Designing a nanobody against a Synechocystis AIG2-like protein

The surface this nanobody covers is built from loops, helices and strands, and it offers aromatic rings alongside acidic and basic side chains. It belongs to the target, a gamma-glutamylcyclotransferase AIG2-like domain-containing protein from Synechocystis.

Target sequence: MTVKVFVYGTLMPGECNHQAYCPSQIEPPARGYVLGQIYHLQHFGYPAMAIGQDRVWGYCLTFPPNFFLDQLDSLEDYQAERDPEENVYERCWATVFDPQGGEMAGAWLYRMDPRKIERYGGIYLPTGCWSGCQEFPH

Starting nanobody: EVQLVESGGGLVQPGRSLTLSCAASGSTSSFRYMGWYRQAPGKQRELVAAILAQRTGYADSVKGRFTISRDNAKNSIYLQMNSLRPEDTALYYCARGKGFDGEDAYWGQGTQVTVSS

Modelled complex:
């Protein structure tokens, strides 16, 4: 079974963590969205997505069946058996939609608890789009 | 329980460098957040640099000049400050905890950095 990961931040193609953490892709990144609410963590310069109903835009990445999520989990400070309050992000499964709103795939992604987002200075992004090069409001 | 002690501040000329250290005593194994803040007279405390999990963050005003690092064996974090400017003058605090704000964080007493010709 292939491994699919939806990315909406620094792991997207052209962003700073893509090449180091997303090697060995077997399909081109597929543009799409998931349902959520995305924020910019102004103090850290990277995004976090909470549960919600906005279209959060990004890419579905596809890896071979032998791809291990351990490096992504380590980057996002997620451990499955650790108390969720101690994790920075939680790894979740979600439906990815194509740009026309059709269901495209299920994929892993990393969400953050809204209380942590507030604690980390999150600025809401109503466009649903994050980029490492954009200017963010105060 | 947890005590944080900053050191390394002082009076320096513009363009020079300083390294701040923050040593922790007590158990910090559950704390994922580590950061440096500063407060200039008459201003609010602001984040300078932080480590959250394996990622670092910097205020725009110090990006490219300051570097945060940690030494887990010494239970310490550091702030390397290069190309110092007069506007970097402030009382610098370290903080450690589960989050960014003060509810889950311990703070040191601060170390003064003064950049003046």
């Amino acid at each position: 079974m292939t491994v699919k990961v939806f990315v909406y931040g620094t792991l997207m193609p052209g962003e700073c963590n893509h090449q180091a953490y997303c090697p060995s892709q077997i399909e081109p990144p597929a543009r799409g969205y998931v349902l959520g609410q995305i924020y910019h963590l102004q103090h850290f310069g990277y995004p976090a997505m909470a549960i919600g109903q906005d279209r959060v835009w990004g890419y579905c990445l596809t890896f071979p069946p032998n791809f291990f999520l351990d490096q992504l989990d380590s980057l996002e400070d997620y451990q499955a058996e650790r108390d969720p309050e101690e994790n920075v992000y939680e790894r979740c499964w979600a439906t990815v939609f194509d740009p026309q709103g059709g269901e495209m795939a299920g994929a892993w992604l990393y969400r953050m608890d809204p209380r942590k987002i507030e604690r980390y200075g999150g600025i809401y992004l109503p466009t649903g789009c994050w980029s490492g090069c954009q200017e963010f409001p105060h | 329980e947890v005590q944080l002690v900053e050191s390394g501040g002082g009076l320096v000329q513009p363009g020079r460098s300083l390294t701040l250290s923050c040593a922790a005593s007590g158990s910090t194994s559950s704390f994922r957040y580590m950061g440096w803040y500063r407060q200039a007279p008459g201003k609010q405390r602001e984040l300078v640099a932080a480590i959250l999990a394996q990622r670092t963050g910097y205020a725009d005003s110090v990006k490219g000049r300051f570097t945060i690092s940690r030494d887990n064996a010494k239970n310490s974090i550091y702030l390397q400050m290069n190309s110092l400017r007069p506007e970097d003058t402030a009382l610098y605090y370290c903080a450690r905890g589960k989050g960014f704000d003060g509810e889950d964080a311990y703070w040191g007493q601060g170390t003064q950095v003064t950049v003046s010709s």

All structures and binding effects here are model predictions, so experiments might show something different. Residues are numbered sequentially along each chain, without an antibody numbering scheme.

At the start, all three binding loops (CDR1, CDR2 and CDR3) touch the target, as does the nanobody's framework residue Leu47. Every mutation is in the binder, and each variant is compared with the parent sequence, meaning the best design up to that point.

1. Problem: Evaluate R55E in CDR2 with F100Y in CDR3: better binder, worse binder, or equivalent? Solution: A worse binder is predicted. Binder Arg55 forms a salt bridge with target Glu76 and rests against Tyr46 and Leu75, while binder Phe100 lies against target Arg119 and Tyr120. The variant cannot be placed reliably. Glutamate would plausibly repel Glu76, although the effects of the two mutations cannot be separated.

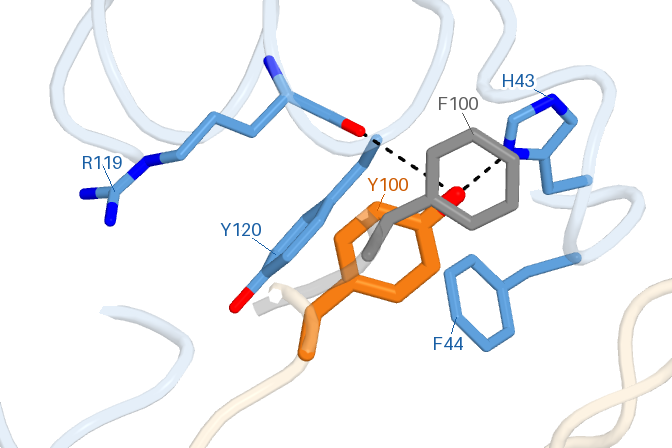
F100Y is shown with the old side chain in gray, the new one in orange, and target His43, Phe44, Arg119 and Tyr120 in blue. In every panel, a dashed line is a polar contact in that particular model; only those that persist from model to model count as bonds in the text.

2. Problem: Might the CDR3 variant K98R be expected to bind the target more poorly? Solution: No; predicted binding is similar. Binder Lys98 has no consistent contact to lose, and arginine preserves its positive charge. Where the new side chain sits is uncertain, and the parent sequence keeps lysine.

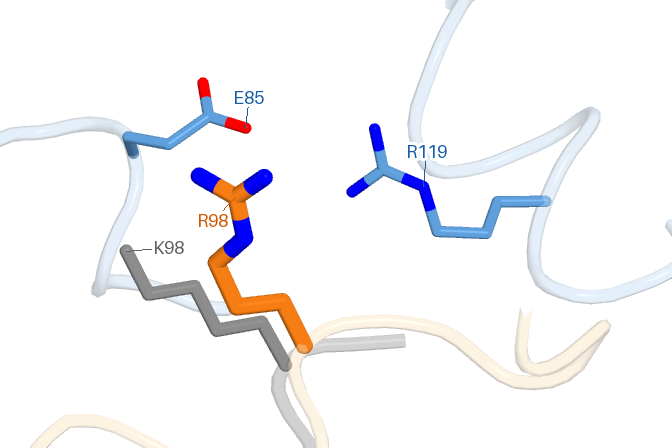
K98R is shown with target Glu85 and Arg119.

3. Problem: Say we engineer I51V into CDR2. Gain, loss, or no real change in binding? Solution: A predicted loss. Binder Ile51 makes no lasting contact with the target, and the variant has no dependable pose. The contacts therefore do not explain why removing one carbon matters.

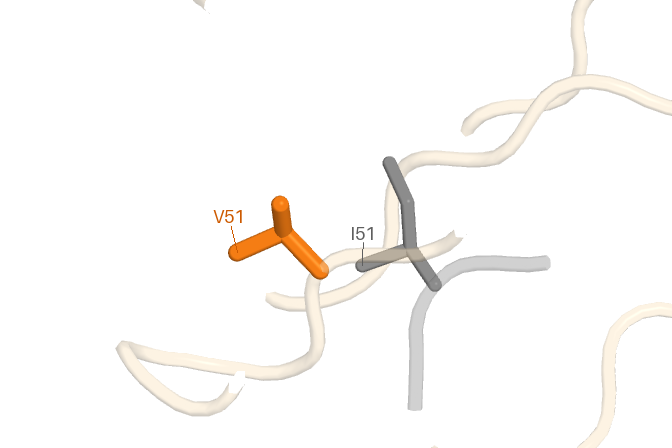
I51V is shown with no target residue close enough to draw.

4. Problem: Is the CDR2 pair L52Y and R55W harmful or helpful? Solution: Harmful, according to the prediction. Binder Leu52 nestles among target Phe44, Val88 and Tyr120, and binder Arg55 pairs with target Glu76. The new contacts are unresolved. Tyrosine may be too large for the leucine's place, and tryptophan cannot form a salt bridge, so either could be responsible.

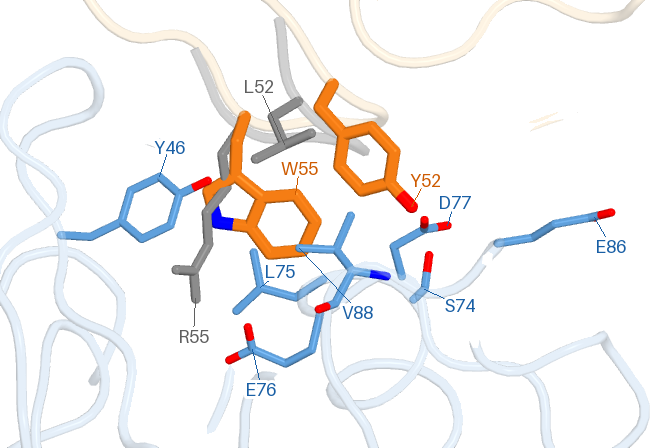
R55W and L52Y are laid onto the earlier pose, with target Tyr46, Leu75, Glu76 and Val88.

5. Problem: Evaluate R32L in CDR1 with L52F in CDR2: better binder, worse binder, or equivalent? Solution: A worse binder, as modelled. Binder Arg32 makes a salt bridge to target Asp77 and a hydrogen bond to the Glu86 backbone, despite lying near the target's positive Arg82. No trustworthy arrangement emerges for the variant. A leucine side chain can make neither bond, and phenylalanine may crowd position 52.

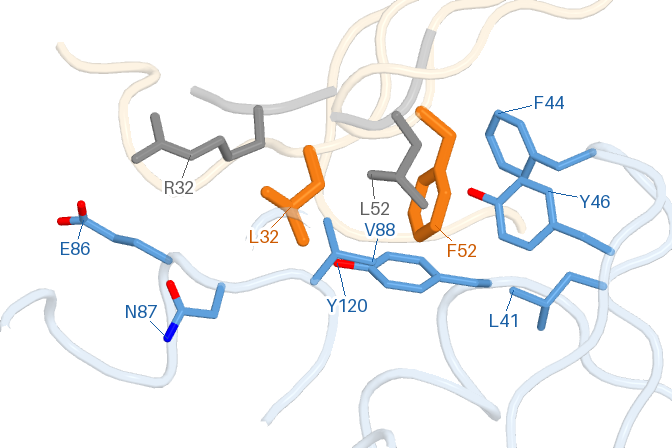
L52F and R32L are shown with target Phe44, Tyr46, Glu86, Val88 and Tyr120.

6. Problem: Might Q54G in CDR2 with G99Y in CDR3 be expected to weaken binding? Solution: Yes, poorer binding is expected. Binder Gln54 hydrogen-bonds to target Ser74, whereas binder Gly99 has no regular partner. The variant's placement is unclear. Removing the glutamine side chain or replacing a flexible glycine with a large ring could each carry a cost.

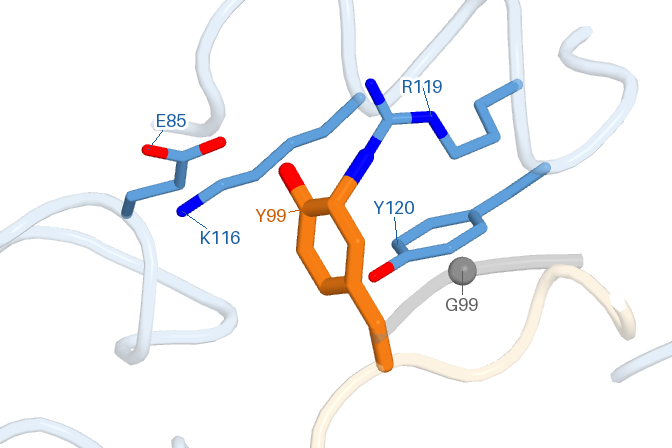
G99Y is shown with target Glu85, Lys116, Arg119 and Tyr120.

7. Problem: Say we engineer R32K into CDR1 and F100T into CDR3. Gain, loss, or no real change in binding? Solution: A computed gain, and this variant becomes the parent sequence. Binder Lys32 keeps the bonds to target Asp77 and Glu86, remains near Arg82, and adds packing against Val88. Binder Thr100 still touches target Tyr120 and now meets His43. It trades the ring's packing on target Arg119 for hydrogen bonds to that residue's backbone, including one from its own backbone. Binder Asp104 also settles against Arg119. A small polar side chain seems to suit this exposed backbone, but neither mutation can take the credit alone.

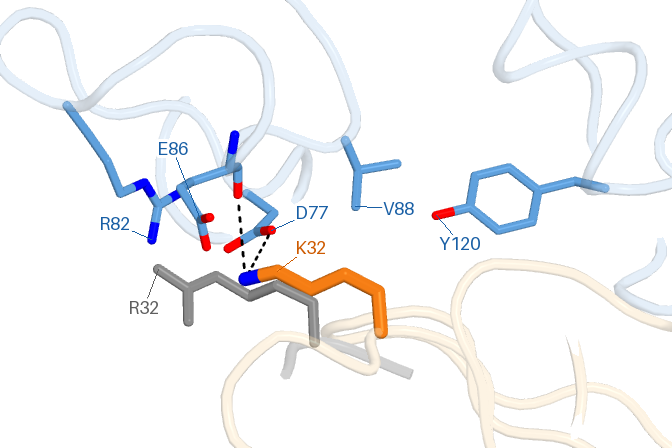
R32K is shown with target Asp77, Arg82, Glu86, Val88 and Tyr120.

8. Problem: Is G99Y by itself harmful or helpful? Solution: Harmful, the prediction suggests. In the current parent sequence, CDR3 Gly99 only grazes target Arg119 and Tyr120, and the tyrosine cannot be located with confidence. With the mutation isolated, a reasonable inference is that this loop needs glycine's small size or backbone freedom.

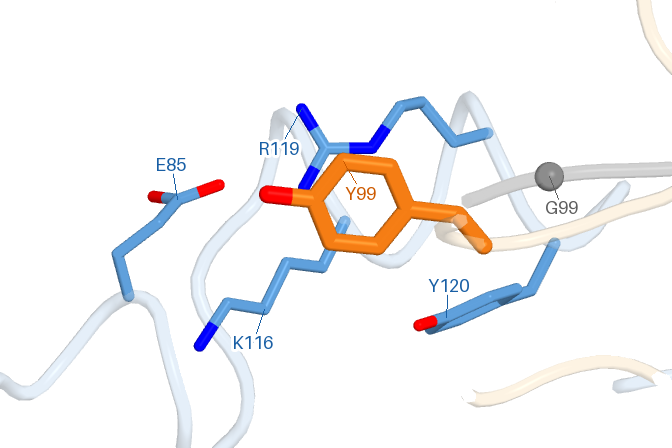
G99Y is laid onto the earlier pose, with target Glu85, Lys116, Arg119 and Tyr120.

9. Problem: Evaluate G57E in CDR2: better binder, worse binder, or equivalent? Solution: A far worse binder is predicted. Binder Gly57 lightly brushes target His43 and Phe44. The variant yields no reliable complex, but glutamate may be too long for this spot, or its charge may be costly to shield from water beside those rings.

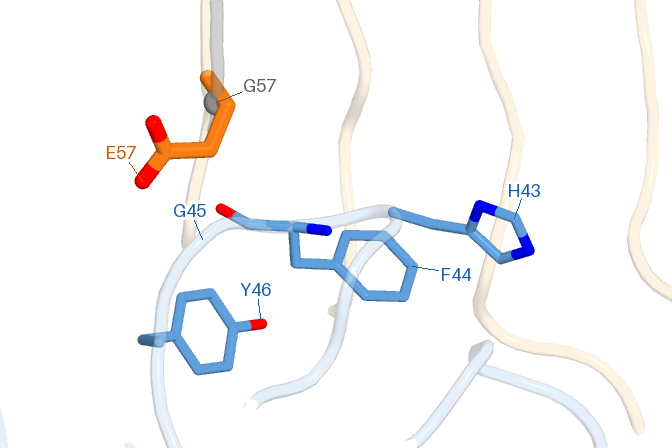
G57E is shown with target His43, Phe44, Gly45 and Tyr46.

10. Problem: Might G57Q in CDR2 with D104R in CDR3 be expected to weaken binding? Solution: Yes, much poorer binding is expected. Binder Gly57 skims target His43 and Phe44, and binder Asp104 leans on target Arg119; their replacements have no well-defined contacts. Arginine could repel Arg119. Glutamine shares glutamate's length without its charge, which hints that length matters at 57, though the second mutation clouds that comparison.

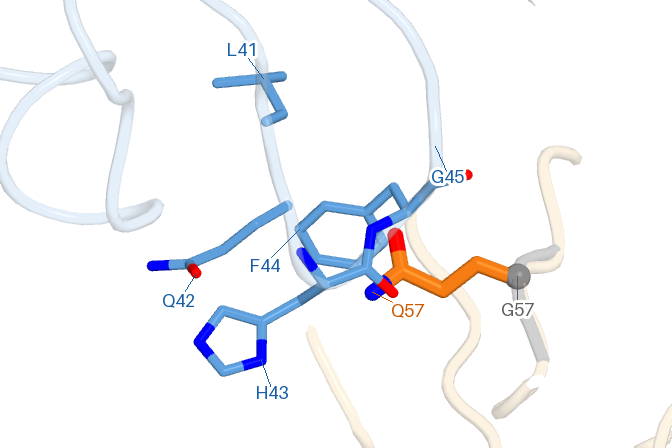
G57Q is laid onto the earlier pose, with target Gln42, His43, Phe44 and Gly45.

11. Problem: Say we engineer Y33F into CDR1. Gain, loss, or no real change in binding? Solution: A loss is predicted. Binder Tyr33 rests against target Phe44. Phenylalanine keeps the ring and drops only the hydroxyl, which has no identified bond to the target. With the variant's pose uncertain, the contacts leave this result unexplained.

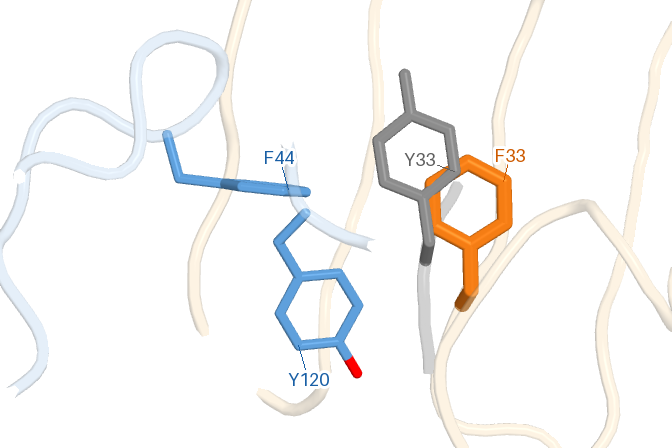
Y33F is shown with target Phe44 and Tyr120.

12. Problem: Is A53W in CDR2 with G99Q in CDR3 harmful or helpful? Solution: Very harmful, as computed. Binder Ala53 fits against target Asp77 and Val88, while binder Gly99 is just within reach of target Arg119 and Tyr120. How the variant would sit is unclear. Both mutations enlarge very small residues, so crowding at either site is plausible.

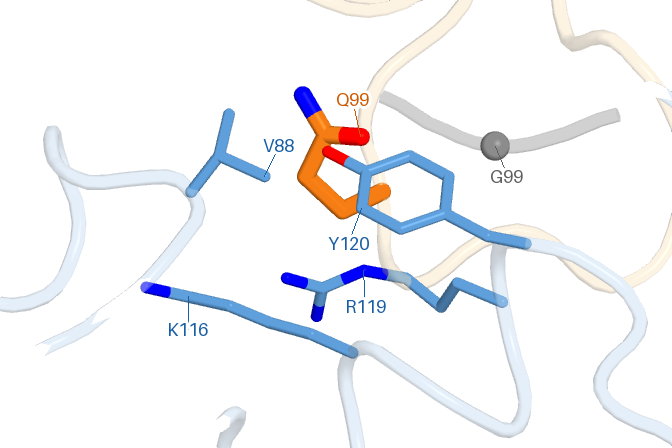
G99Q is laid onto the earlier pose, with target Val88, Lys116, Arg119 and Tyr120.

13. Problem: Evaluate K98T in CDR3: better binder, worse binder, or equivalent? Solution: About equivalent in the prediction, so the parent sequence stands. Binder Lys98 makes only glancing contact with target Arg119 and Tyr120, and threonine forms a backbone hydrogen bond to Arg119. Together with K98R, this suggests that the side chain here matters little.

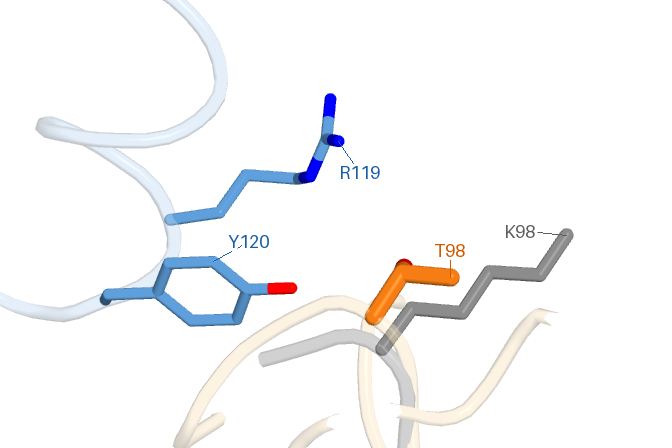
K98T is shown with target Arg119 and Tyr120.

14. Problem: Might the CDR2 variant L52I be expected to bind the target more poorly? Solution: Yes, poorer binding is expected. Binder Leu52 contacts target Phe44, Val88 and Tyr120, while isoleucine's position is in doubt. Isoleucine is just as large but branches closer to the backbone. This hydrophobic patch probably selects for shape, which also fits the variants carrying tyrosine or phenylalanine here.

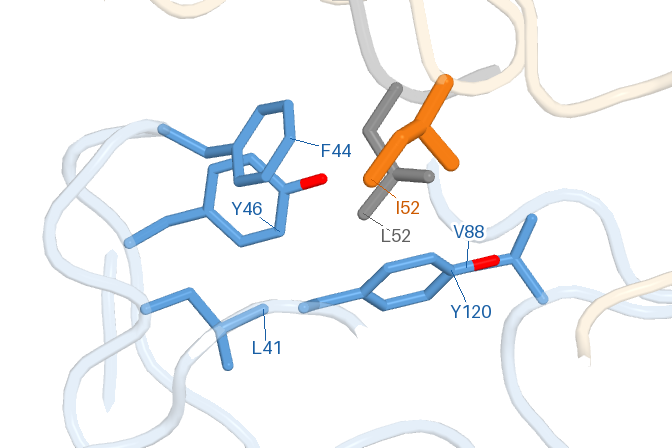
L52I is shown with target Leu41, Phe44, Tyr46, Val88 and Tyr120.

15. Problem: Say we engineer G57N into CDR2. Gain, loss, or no real change in binding? Solution: A predicted gain, and the mutation joins the parent sequence. Where glycine hardly reaches target His43 and Phe44, asparagine packs against both and hydrogen-bonds to the His43 backbone. The binder's framework Tyr37 gains a hydrogen bond to target His43, and binder Thr100 now touches target Phe44. Asparagine is one carbon shorter than glutamate or glutamine, which may put its neutral amide at a suitable distance from the backbone.

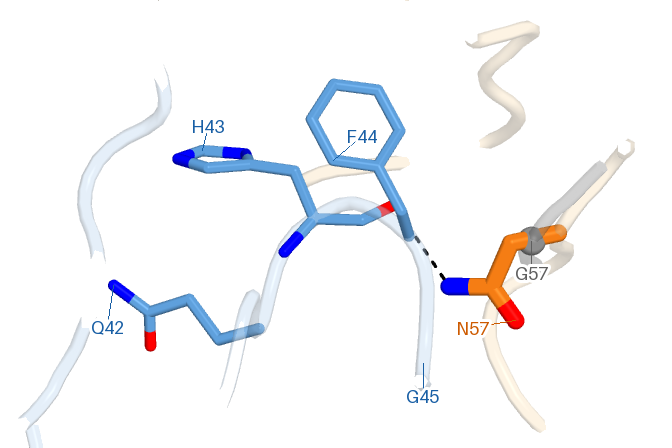
G57N is shown with target Gln42, His43, Phe44 and Gly45.

16. Problem: Is Y33F in CDR1 harmful or helpful on this parent sequence? Solution: Very helpful, according to the prediction, and it is carried forward. Binder Phe33 rests against target Phe44, as tyrosine does. Binder Lys98 gains a backbone hydrogen bond to target Tyr120, while binder Asn57 loses its packing on target His43. These small shifts do not explain so large an effect. The same mutation is unfavorable in variant 11, which differs only in lacking G57N. Perhaps Asn57 settles the interface into an arrangement that favors a ring without a hydroxyl.

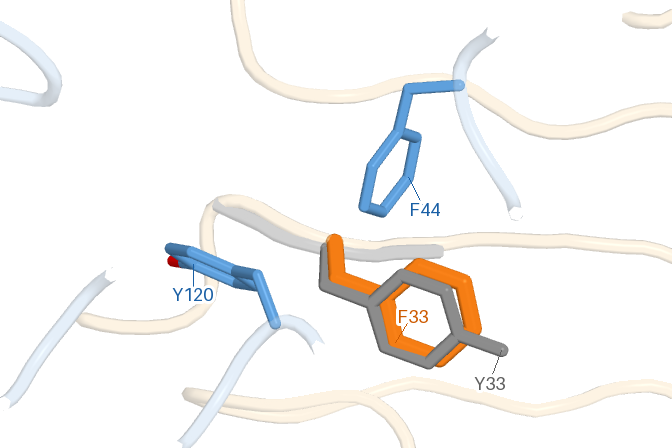
Y33F is shown with target Phe44 and Tyr120.

17. Problem: Evaluate the CDR3 pair T100F and D104T: better binder, worse binder, or equivalent? Solution: A far worse binder, as modelled. Binder Phe100 retains contact with target His43 and the backbone-to-backbone bond with Arg119. It loses threonine's additional hydrogen bond to that backbone and its packing on target Phe44 and Tyr120. Binder Thr104 still touches target Arg119 but lacks aspartate's complementary charge, so either mutation may contribute. New contacts elsewhere fail to compensate: binder Ala53 and Asn57 meet target Val88 and His43 respectively, and binder Arg55 hydrogen-bonds to target Thr10.

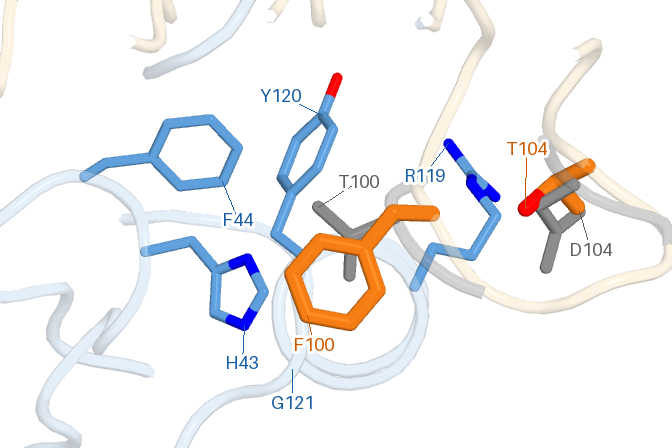
T100F and D104T are shown with target His43, Phe44, Arg119, Tyr120 and Gly121.

18. Problem: Might K32Y in CDR1 with T100M in CDR3 be expected to weaken binding? Solution: Yes, much poorer binding is expected. Binder Lys32 pairs with target Asp77, and binder Thr100 bonds to the backbone of target Arg119. The variant's geometry is uncertain, but tyrosine lacks the positive charge and methionine lacks the hydroxyl, so both polar attachments may suffer.

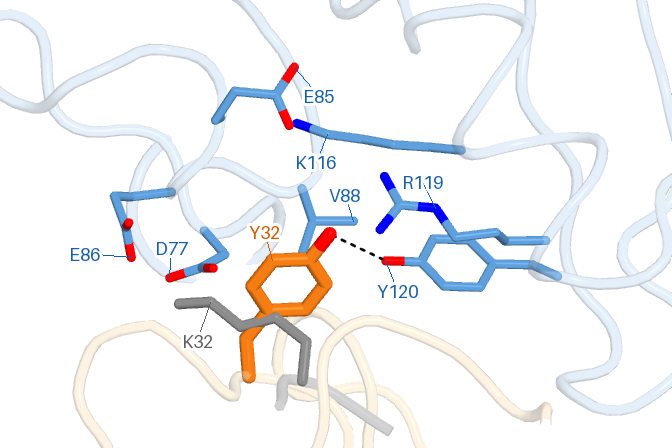
K32Y is shown with target Asp77, Glu86, Val88, Arg119 and Tyr120.

The best design overall is variant 16, which carries R32K, Y33F, G57N and F100T. Its interface is modelled with confidence, and it is predicted to bind far better than the starting nanobody.

Final sequence: EVQLVESGGGLVQPGRSLTLSCAASGSTSSFKFMGWYRQAPGKQRELVAAILAQRTNYADSVKGRFTISRDNAKNSIYLQMNSLRPEDTALYYCARGKGTDGEDAYWGQGTQVTVSS

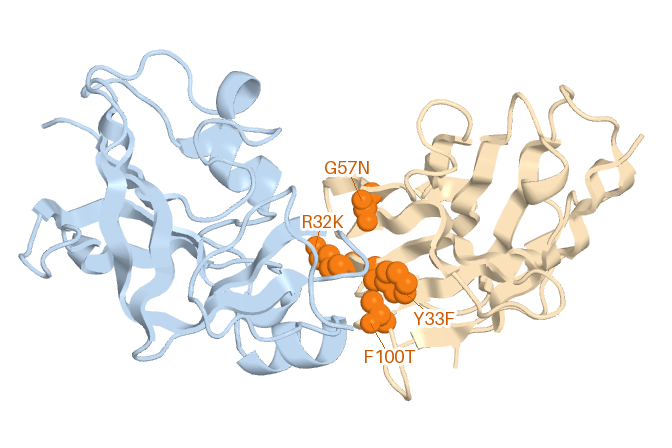
The whole final complex is shown with the target in pale blue, the binder in pale orange, and side chains that differ from the start as orange spheres.

For this target, the predictions favor a closely fitted hydrophobic center. Binder Phe33, Ala50 and Leu52 gather around target Phe44, with the leucine also reaching Tyr46, Val88 and Tyr120. The binder's framework Tyr37 and Leu47 cover target His43. Phenylalanine at 33 is preferred with asparagine at 57, but not with glycine there, so a rejected mutation can deserve another try once the sequence changes.

Around that center, the predictions favor positive side chains at binder positions 32 and 55, facing target Asp77 and Glu76. They also favor short, neutral polar residues that bond to the target backbone, with binder Asn57 at His43 and binder Thr100 at Arg119. Binder position 98 tolerates lysine, arginine or threonine.

In the binder, the predictions argue against valine at 51, isoleucine at 52, glutamate at 57 and tyrosine in place of Gly99. Less firmly, because the evidence comes from paired mutations, they discourage removing the charges at 32, 55 and 104 or placing bulky side chains at 52, 53 and 100.